Reading a minibinder interface one step at a time

A tyrosine is the lone aromatic residue at the helical site considered here, on a DUF4398 domain-containing protein from Chlamydiia. Around it lie aliphatic patches and many charged side chains. All structures and binding outcomes below are computed, not measured.

Target sequence: MKIWMVVGILCFGTLYGAEELALVKELPASQWKEEVATIDEAVIKLTDLRNKELANAAWAQNQGDRLQFQSHNLIDARRYWNEADTSREIAARYQEEIDKLELRKQEVLKRQGIDYTPSES

Starting binder, 69 residues: DDDSSDSIRRRLLRVLIEAFLIALRRGNDDAVDEAYRAIYIVARALGSPEARRAIDDVSRLARAYFRRR

Here is the predicted structure of the unmutated complex.
């Protein structure tokens, strides 16, 4: 509603020699900022989960390797290697969603004239 | 006002449930627990009837999984 008052006048602005009103009308500033903030929060959560699964995968890989090398306990070693493989699969799924969210963030910011390079964590 | 944010949270919830189900099928205790906790947080933030049902379903599955362990 206040957004209409800011723009309800055809929106000045640029600042505008340009169609600044059309830019503002198309996506209210708070909506795109909310979306970016939500993406950032989701990426932080997914990154934390991915890192935990990768740490567990490294730990489980090492446990399986120890059991094979030191005691020839291949049954338990395979259980740990399966756990490591599963943790890697899940981490990869989290990474896929992180990548999609980063691309969405780039798209949202590009519409606002902001260049953003997705981070590689 | 938050339709796009809720859409992102619903996508996130879907991904977390997928990870939870993978962990259950493969028998990965740590992944089950981590995914469950994340599902709970995200679903509470959504607050929708579907999210509440997801918490109930996932809680039931997690309890059954750890009871067998």
């Amino acid at each position: 509603m206040k957004i209409w008052m800011v723009v309800g006048i055809l929106c000045f602005g640029t600042l505008y020699g340009a169609e600044e009103l059309a830019l503002v009308k198309e996506l209210p500033a708070s909506q795109w900022k909310e979306e970016v903030a939500t993406i950032d929060e989701a990426v932080i959560k997914l990154t934390d989960l991915r890192n935990k699964e990768l740490a567990n995968a490294a730990w489980a890989q090492n446990q399986g390797d120890r059991l094979q090398f030191q005691s020839h306990n291949l049954i338990d070693a395979r259980r740990y290697w399966n756990e490591a493989d599963t943790s890697r699969e899940i981490a990869a799924r989290y990474q896929e969603e992180i990548d999609k969210l980063e691309l969405r963030k780039q798209e949202v910011l590009k519409r606002q004239g902001i260049d953003y390079t997705p981070s590689e964590s | 006002d938050d339709d796009s944010s809720d859409s992102i949270r619903r996508r996130l919830l879907r991904v977390l449930i997928e990870a939870f189900l993978i962990a259950l099928r493969r028998g990965n205790d740590d992944a089950v627990d981590e995914a469950y906790r994340a599902i709970y947080i995200v679903a509470r933030a959504l607050g929708s009837p579907e999210a509440r049902r997801a918490i109930d379903d996932v809680s039931r599955l997690a309890r059954a999984y750890f009871r067998r362990r």

The binder lays its first helix along the target from Glu35 to Thr86, passing Tyr94, while its second helix reaches target Leu49 and Lys52. Each step makes replacements in the binder and is compared with the parent sequence, the best design so far.

The binder with S5N+E18Q is predicted to underperform the parent sequence by a wide margin. Ser5 hydrogen-bonds to target Thr38, and Glu18 forms a salt bridge with target Arg93. Neutral glutamine cannot supply that charge pairing, but the variant has no reliable placement, so its contacts are unknown.

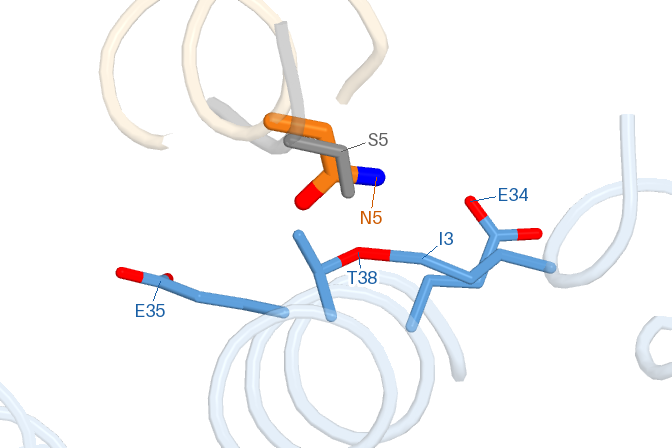
S5N near target Glu34, Glu35 and Thr38, with the old side chain gray, the new one orange and target residues blue. Each close-up shows one of several predicted models, with close polar atoms joined by dashes; the text counts only contacts that most of the models share.

Next comes I8N+L12Y, and predicted binding is greatly diminished. Ile8 rests against target Glu35, Thr38 and Ile39, and Leu12 against target Ala42 and Leu46. No dependable arrangement emerges; a polar amide and a bulky ring plausibly fit these largely nonpolar patches poorly.

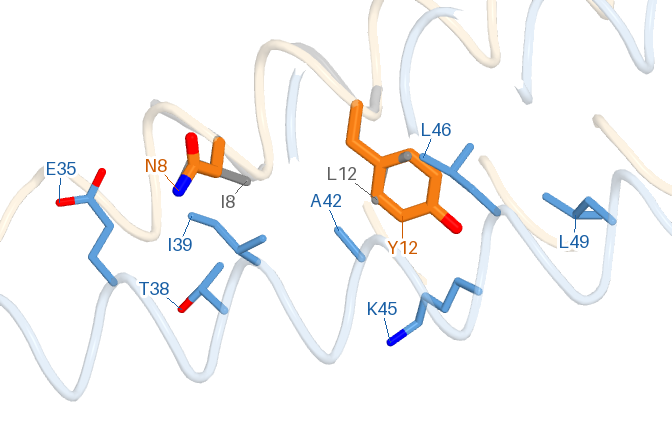
I8N+L12Y laid onto the earlier pose, near target Ile39, Ala42 and Leu46.

For the N28Q+V42A variant, the modelled interface binds far better. Loop residue Asn28 hydrogen-bonds to target Ser87, whereas the longer glutamine lies against target Glu83 and Thr86. Position 42 has no steady contact either way. The binder shifts, bringing Ala19 to target Ile90 and Ile22 to target Glu89. Either replacement could drive this, and both enter the parent sequence.

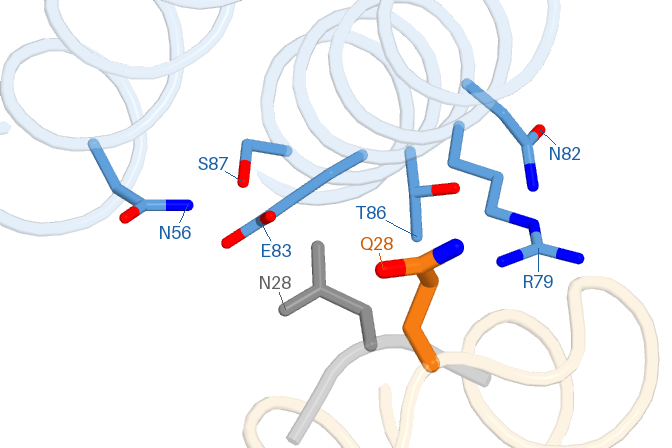
N28Q beside target Glu83, Thr86 and Ser87.

The I22T+R26L variant should bind much less tightly than the parent sequence. Ile22 covers target Glu89 and Ile90, while Arg26 bridges to target Glu89, touches Thr86 and makes a backbone hydrogen bond with Asn82. The variant cannot be placed with confidence, perhaps because it sheds both nonpolar surface and a positive charge.

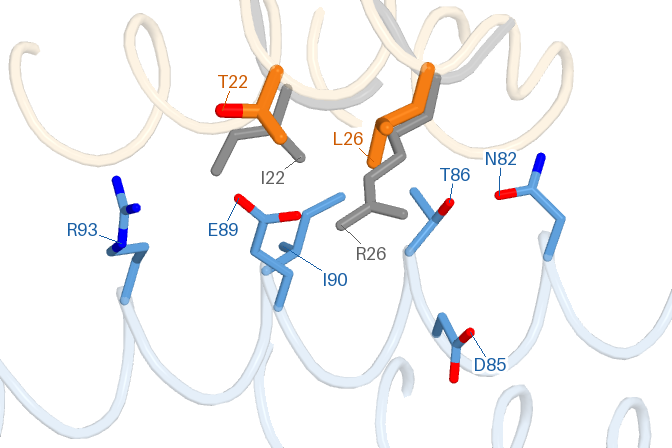
I22T+R26L laid onto the earlier pose, near target Thr86, Glu89 and Ile90.

With R9E+I22W, predicted binding is severely impaired. Arg9 leans on target Thr38, and the variant's position is uncertain. Glutamate may be repelled by target Glu34 and Glu35, or tryptophan may be too bulky beside target Ile90.

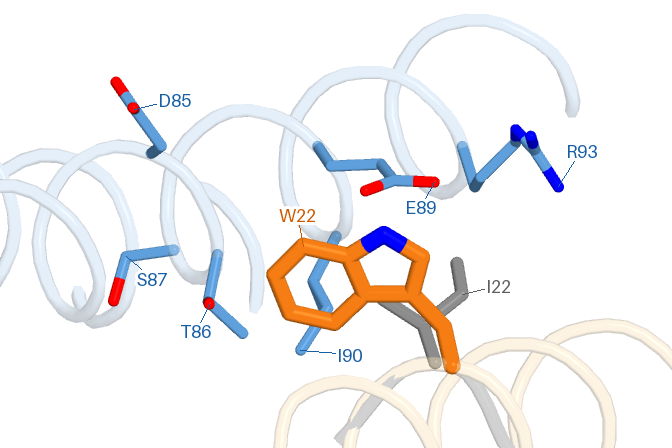
I22W laid onto the earlier pose, near target Glu89, Ile90 and Arg93.

The binder with I22R+R25H is expected to roughly match the parent sequence, which is retained. In a shifted pose, Arg22 still touches target Ile90, pairs with Glu53 and hydrogen-bonds to Tyr94, though it approaches the like-charged Arg93. His25 lacks the bridge Arg25 makes to target Glu89. Arginine's long aliphatic stem may stand in for isoleucine, with gains and losses cancelling.

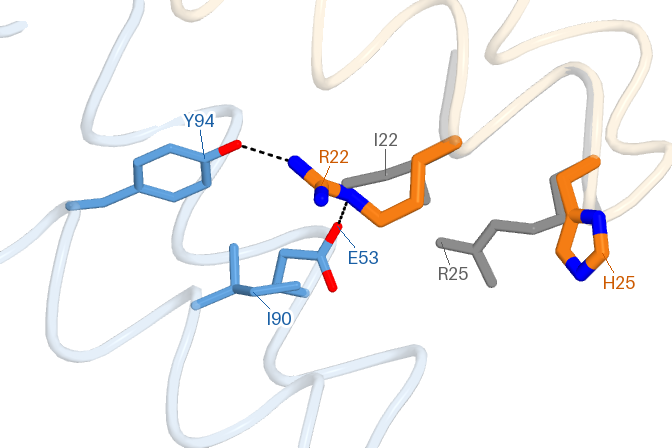
I22R+R25H with target Glu53, Ile90 and Tyr94, the old binder laid onto the new pose.

Now take D1L+I22N, which sharply diminishes computed binding. Leu1 only grazes target Gln31, where Asp1 makes contact, and Asn22 scarcely reaches target Ile90. The binder moves, and Ala19 leaves target Ile90 and Tyr94. A short polar residue at 22 probably covers this patch badly.

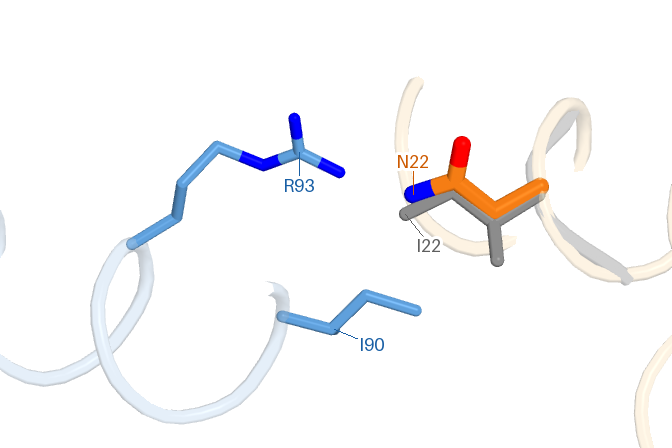
I22N near target Ile90 and Arg93, the old binder laid onto the new pose.

For E18D+E34D, the interface is predicted to bind far worse. Asp18 keeps the bridge to target Arg93, and binder residue 34 stays near the like-charged target Glu53. Those contacts do not explain the drop, although binder Leu16 and Ala19 lose touch with target Tyr94 and Ile90, respectively. Conserving charge is no guarantee.

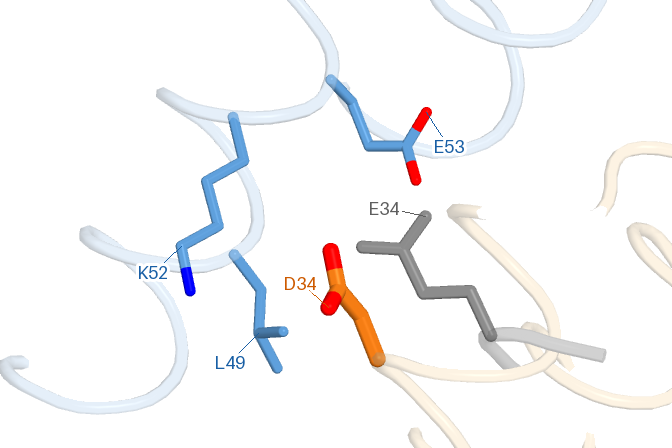
E34D beside target Leu49, Lys52 and Glu53.

The S4G+E18F variant should hold the target far less tightly. Gly4 loses most of serine's contact with target Glu35, and glycine tends to loosen helices. Phe18 meets target Tyr94 in a shifted pose but gives up the Arg93 bridge, apparently a poor exchange.

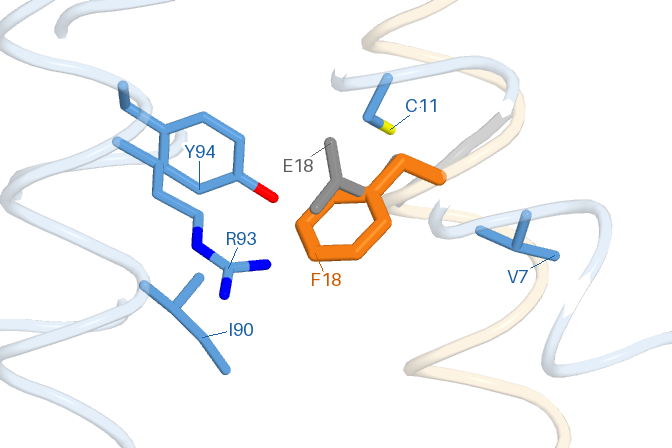
E18F near target Ile90, Arg93 and Tyr94, the old binder laid onto the new pose.

R9Y+E18Y greatly impairs modelled binding. Tyrosines displace the arginine at target Thr38 and the glutamate at target Arg93, and no trustworthy complex results. The lost charge pair is a plausible cause, though Tyr9 could also contribute.

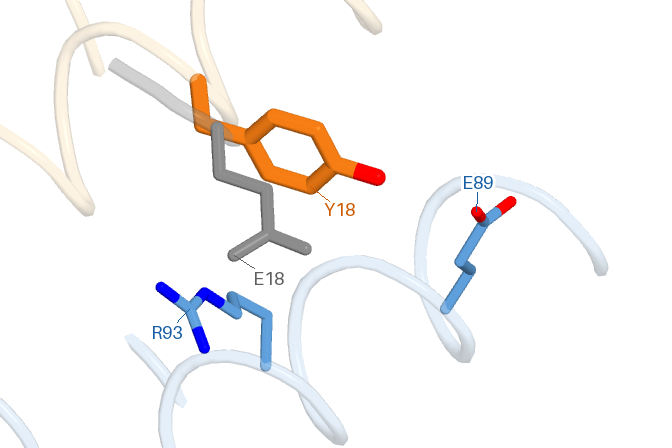
E18Y near target Glu89 and Arg93.

The binder with R26K+A45Q is predicted to outbind the parent sequence. Lys26 keeps contact with target Thr86 but drops arginine's links to Asn82 and Glu89. On the second helix, Ala45 has no steady partner, whereas Gln45 reaches far enough to hydrogen-bond with target Glu41 and Lys45. Binder Glu34 also regains a bridge to target Lys52, and Ala38 meets target Leu49. Better anchoring of this helix may explain the gain, and both replacements carry forward.

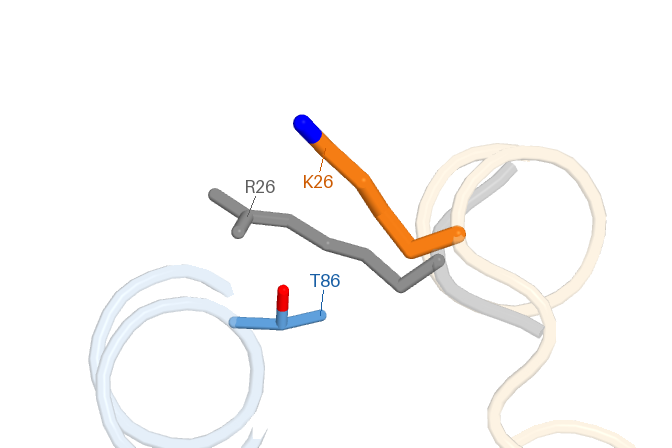
R26K beside target Thr86, the old binder laid onto the new pose.

Consider L16I+Q28K, which diminishes predicted binding. Ile16 settles against target Leu49, which Leu16 only brushes. Lys28 gains bonds to target Glu53 and Ser87 but abandons glutamine's hydrogen bond to the backbone of target Glu83. That bond may matter more than the new ones.

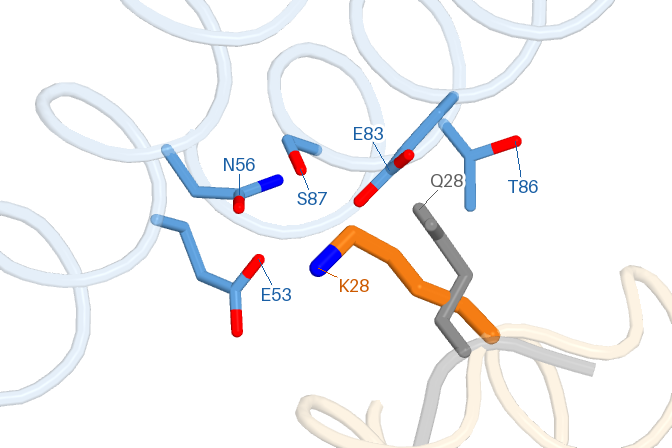
Q28K among target Glu53, Glu83, Thr86 and Ser87.

For L16I+R44K, the modelled interface binds about the same, and the parent sequence stays. Ile16 again meets target Leu49, while neither residue at 44 has a steady partner. Isoleucine thus seems tolerated, which points to Q28K as the liability in the previous step.

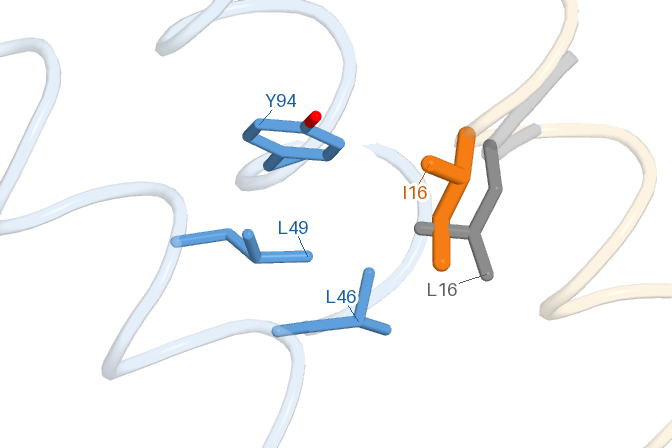
L16I near target Leu46, Leu49 and Tyr94.

The Q28N+A35L variant should bind much less tightly. Asn28 still touches target Thr86 but no longer reaches Glu83, and Leu35 merely skims target Ile90 and Tyr94. Binder Glu34 loses its bridge to target Lys52. This again suggests that glutamine's reach matters, although the leucine may share the blame.

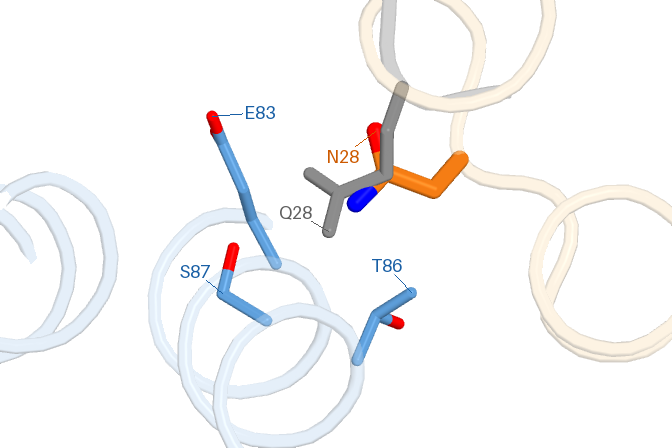
Q28N beside target Glu83, Thr86 and Ser87.

L16V+A19L heavily impairs predicted binding, leaving the binder without a credible position. Leu16 makes only glancing contacts, but Ala19 sits directly against target Tyr94, where leucine may be too large.

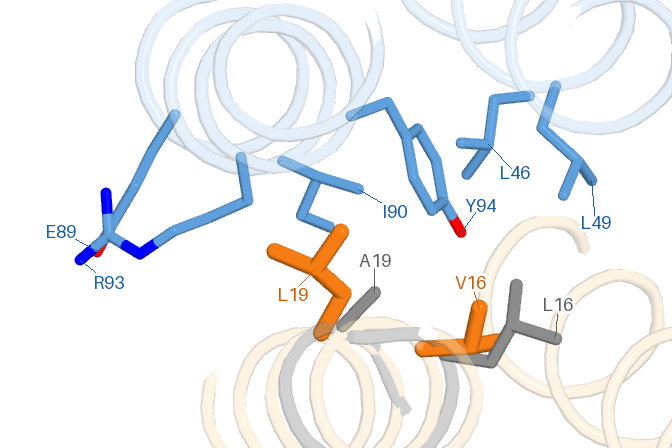
L16V+A19L laid onto the earlier pose, near target Leu46, Leu49 and Tyr94.

The binder with S4P+S5N is expected to fall far below the parent sequence. Pro4 still touches target Glu35 and Asn5 still hydrogen-bonds to target Thr38, so these contacts offer no explanation. The pose shifts, possibly because the replacements reshape the start of the helix.

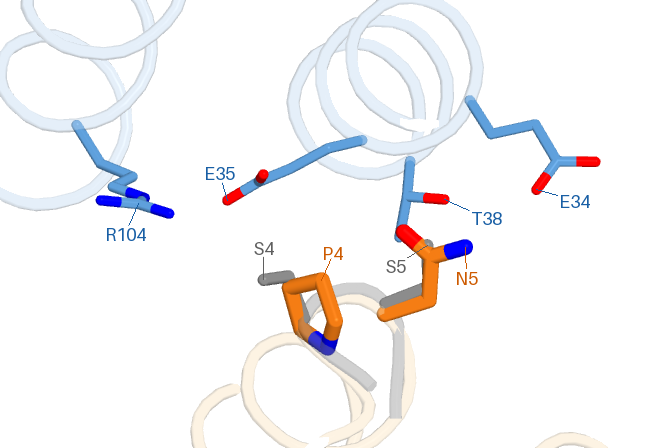
S4P+S5N near target Glu34, Glu35 and Thr38.

With S5N+E18R, computed binding is greatly diminished. Asn5 touches target Thr38 without serine's hydrogen bond, and Arg18 faces target Arg93 with a like charge, turning an attraction into a probable repulsion.

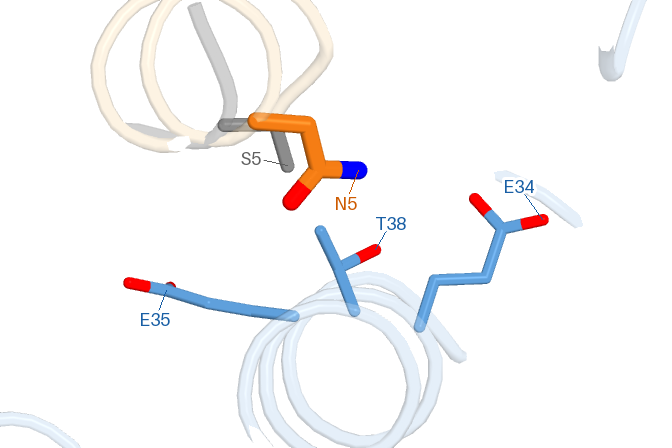
S5N near target Glu34, Glu35 and Thr38.

The best design overall carries R26K+N28Q+V42A+A45Q. It has a confidently modelled interface and is predicted to bind far better than the starting design.

Final sequence: DDDSSDSIRRRLLRVLIEAFLIALRKGQDDAVDEAYRAIYIAARQLGSPEARRAIDDVSRLARAYFRRR

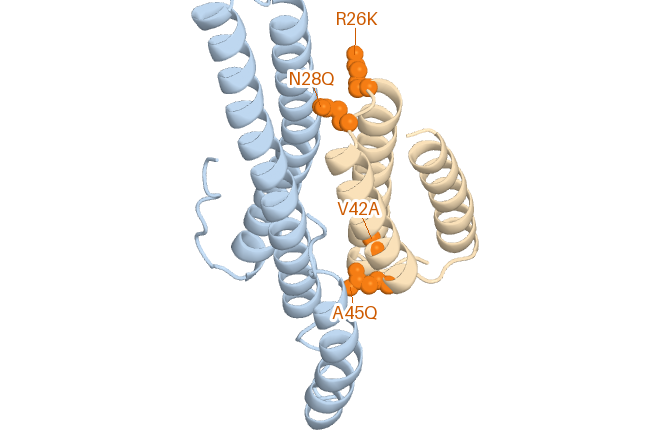
The final complex, with the target pale blue, the binder pale orange and side chains that differ from the start as orange spheres.

Because replacements come in pairs, preferences at single positions remain inferences. Along the first helix, the predictions favor serine at 5 for target Thr38, and aliphatic residues at 8 and 12 for target Ile39, Ala42 and Leu46. They favor a small residue at 19 against target Tyr94 and glutamate at 18 opposite target Arg93. Position 22 seems to need a nonpolar stretch over target Ile90, from isoleucine or arginine. Arg11 with target Glu97 and Val15 with target Tyr94 also contribute contacts, though neither is varied.

Further along, the favored design places Lys26 by target Thr86, Gln28 at the backbone of target Glu83, binder Glu34 opposite target Lys52, and binder Gln45 by target Glu41 and Lys45. The predictions argue against asparagine at 5, shortening or removing the acid at 18, short polar residues at 8 or 22, and added bulk at 12 or 19.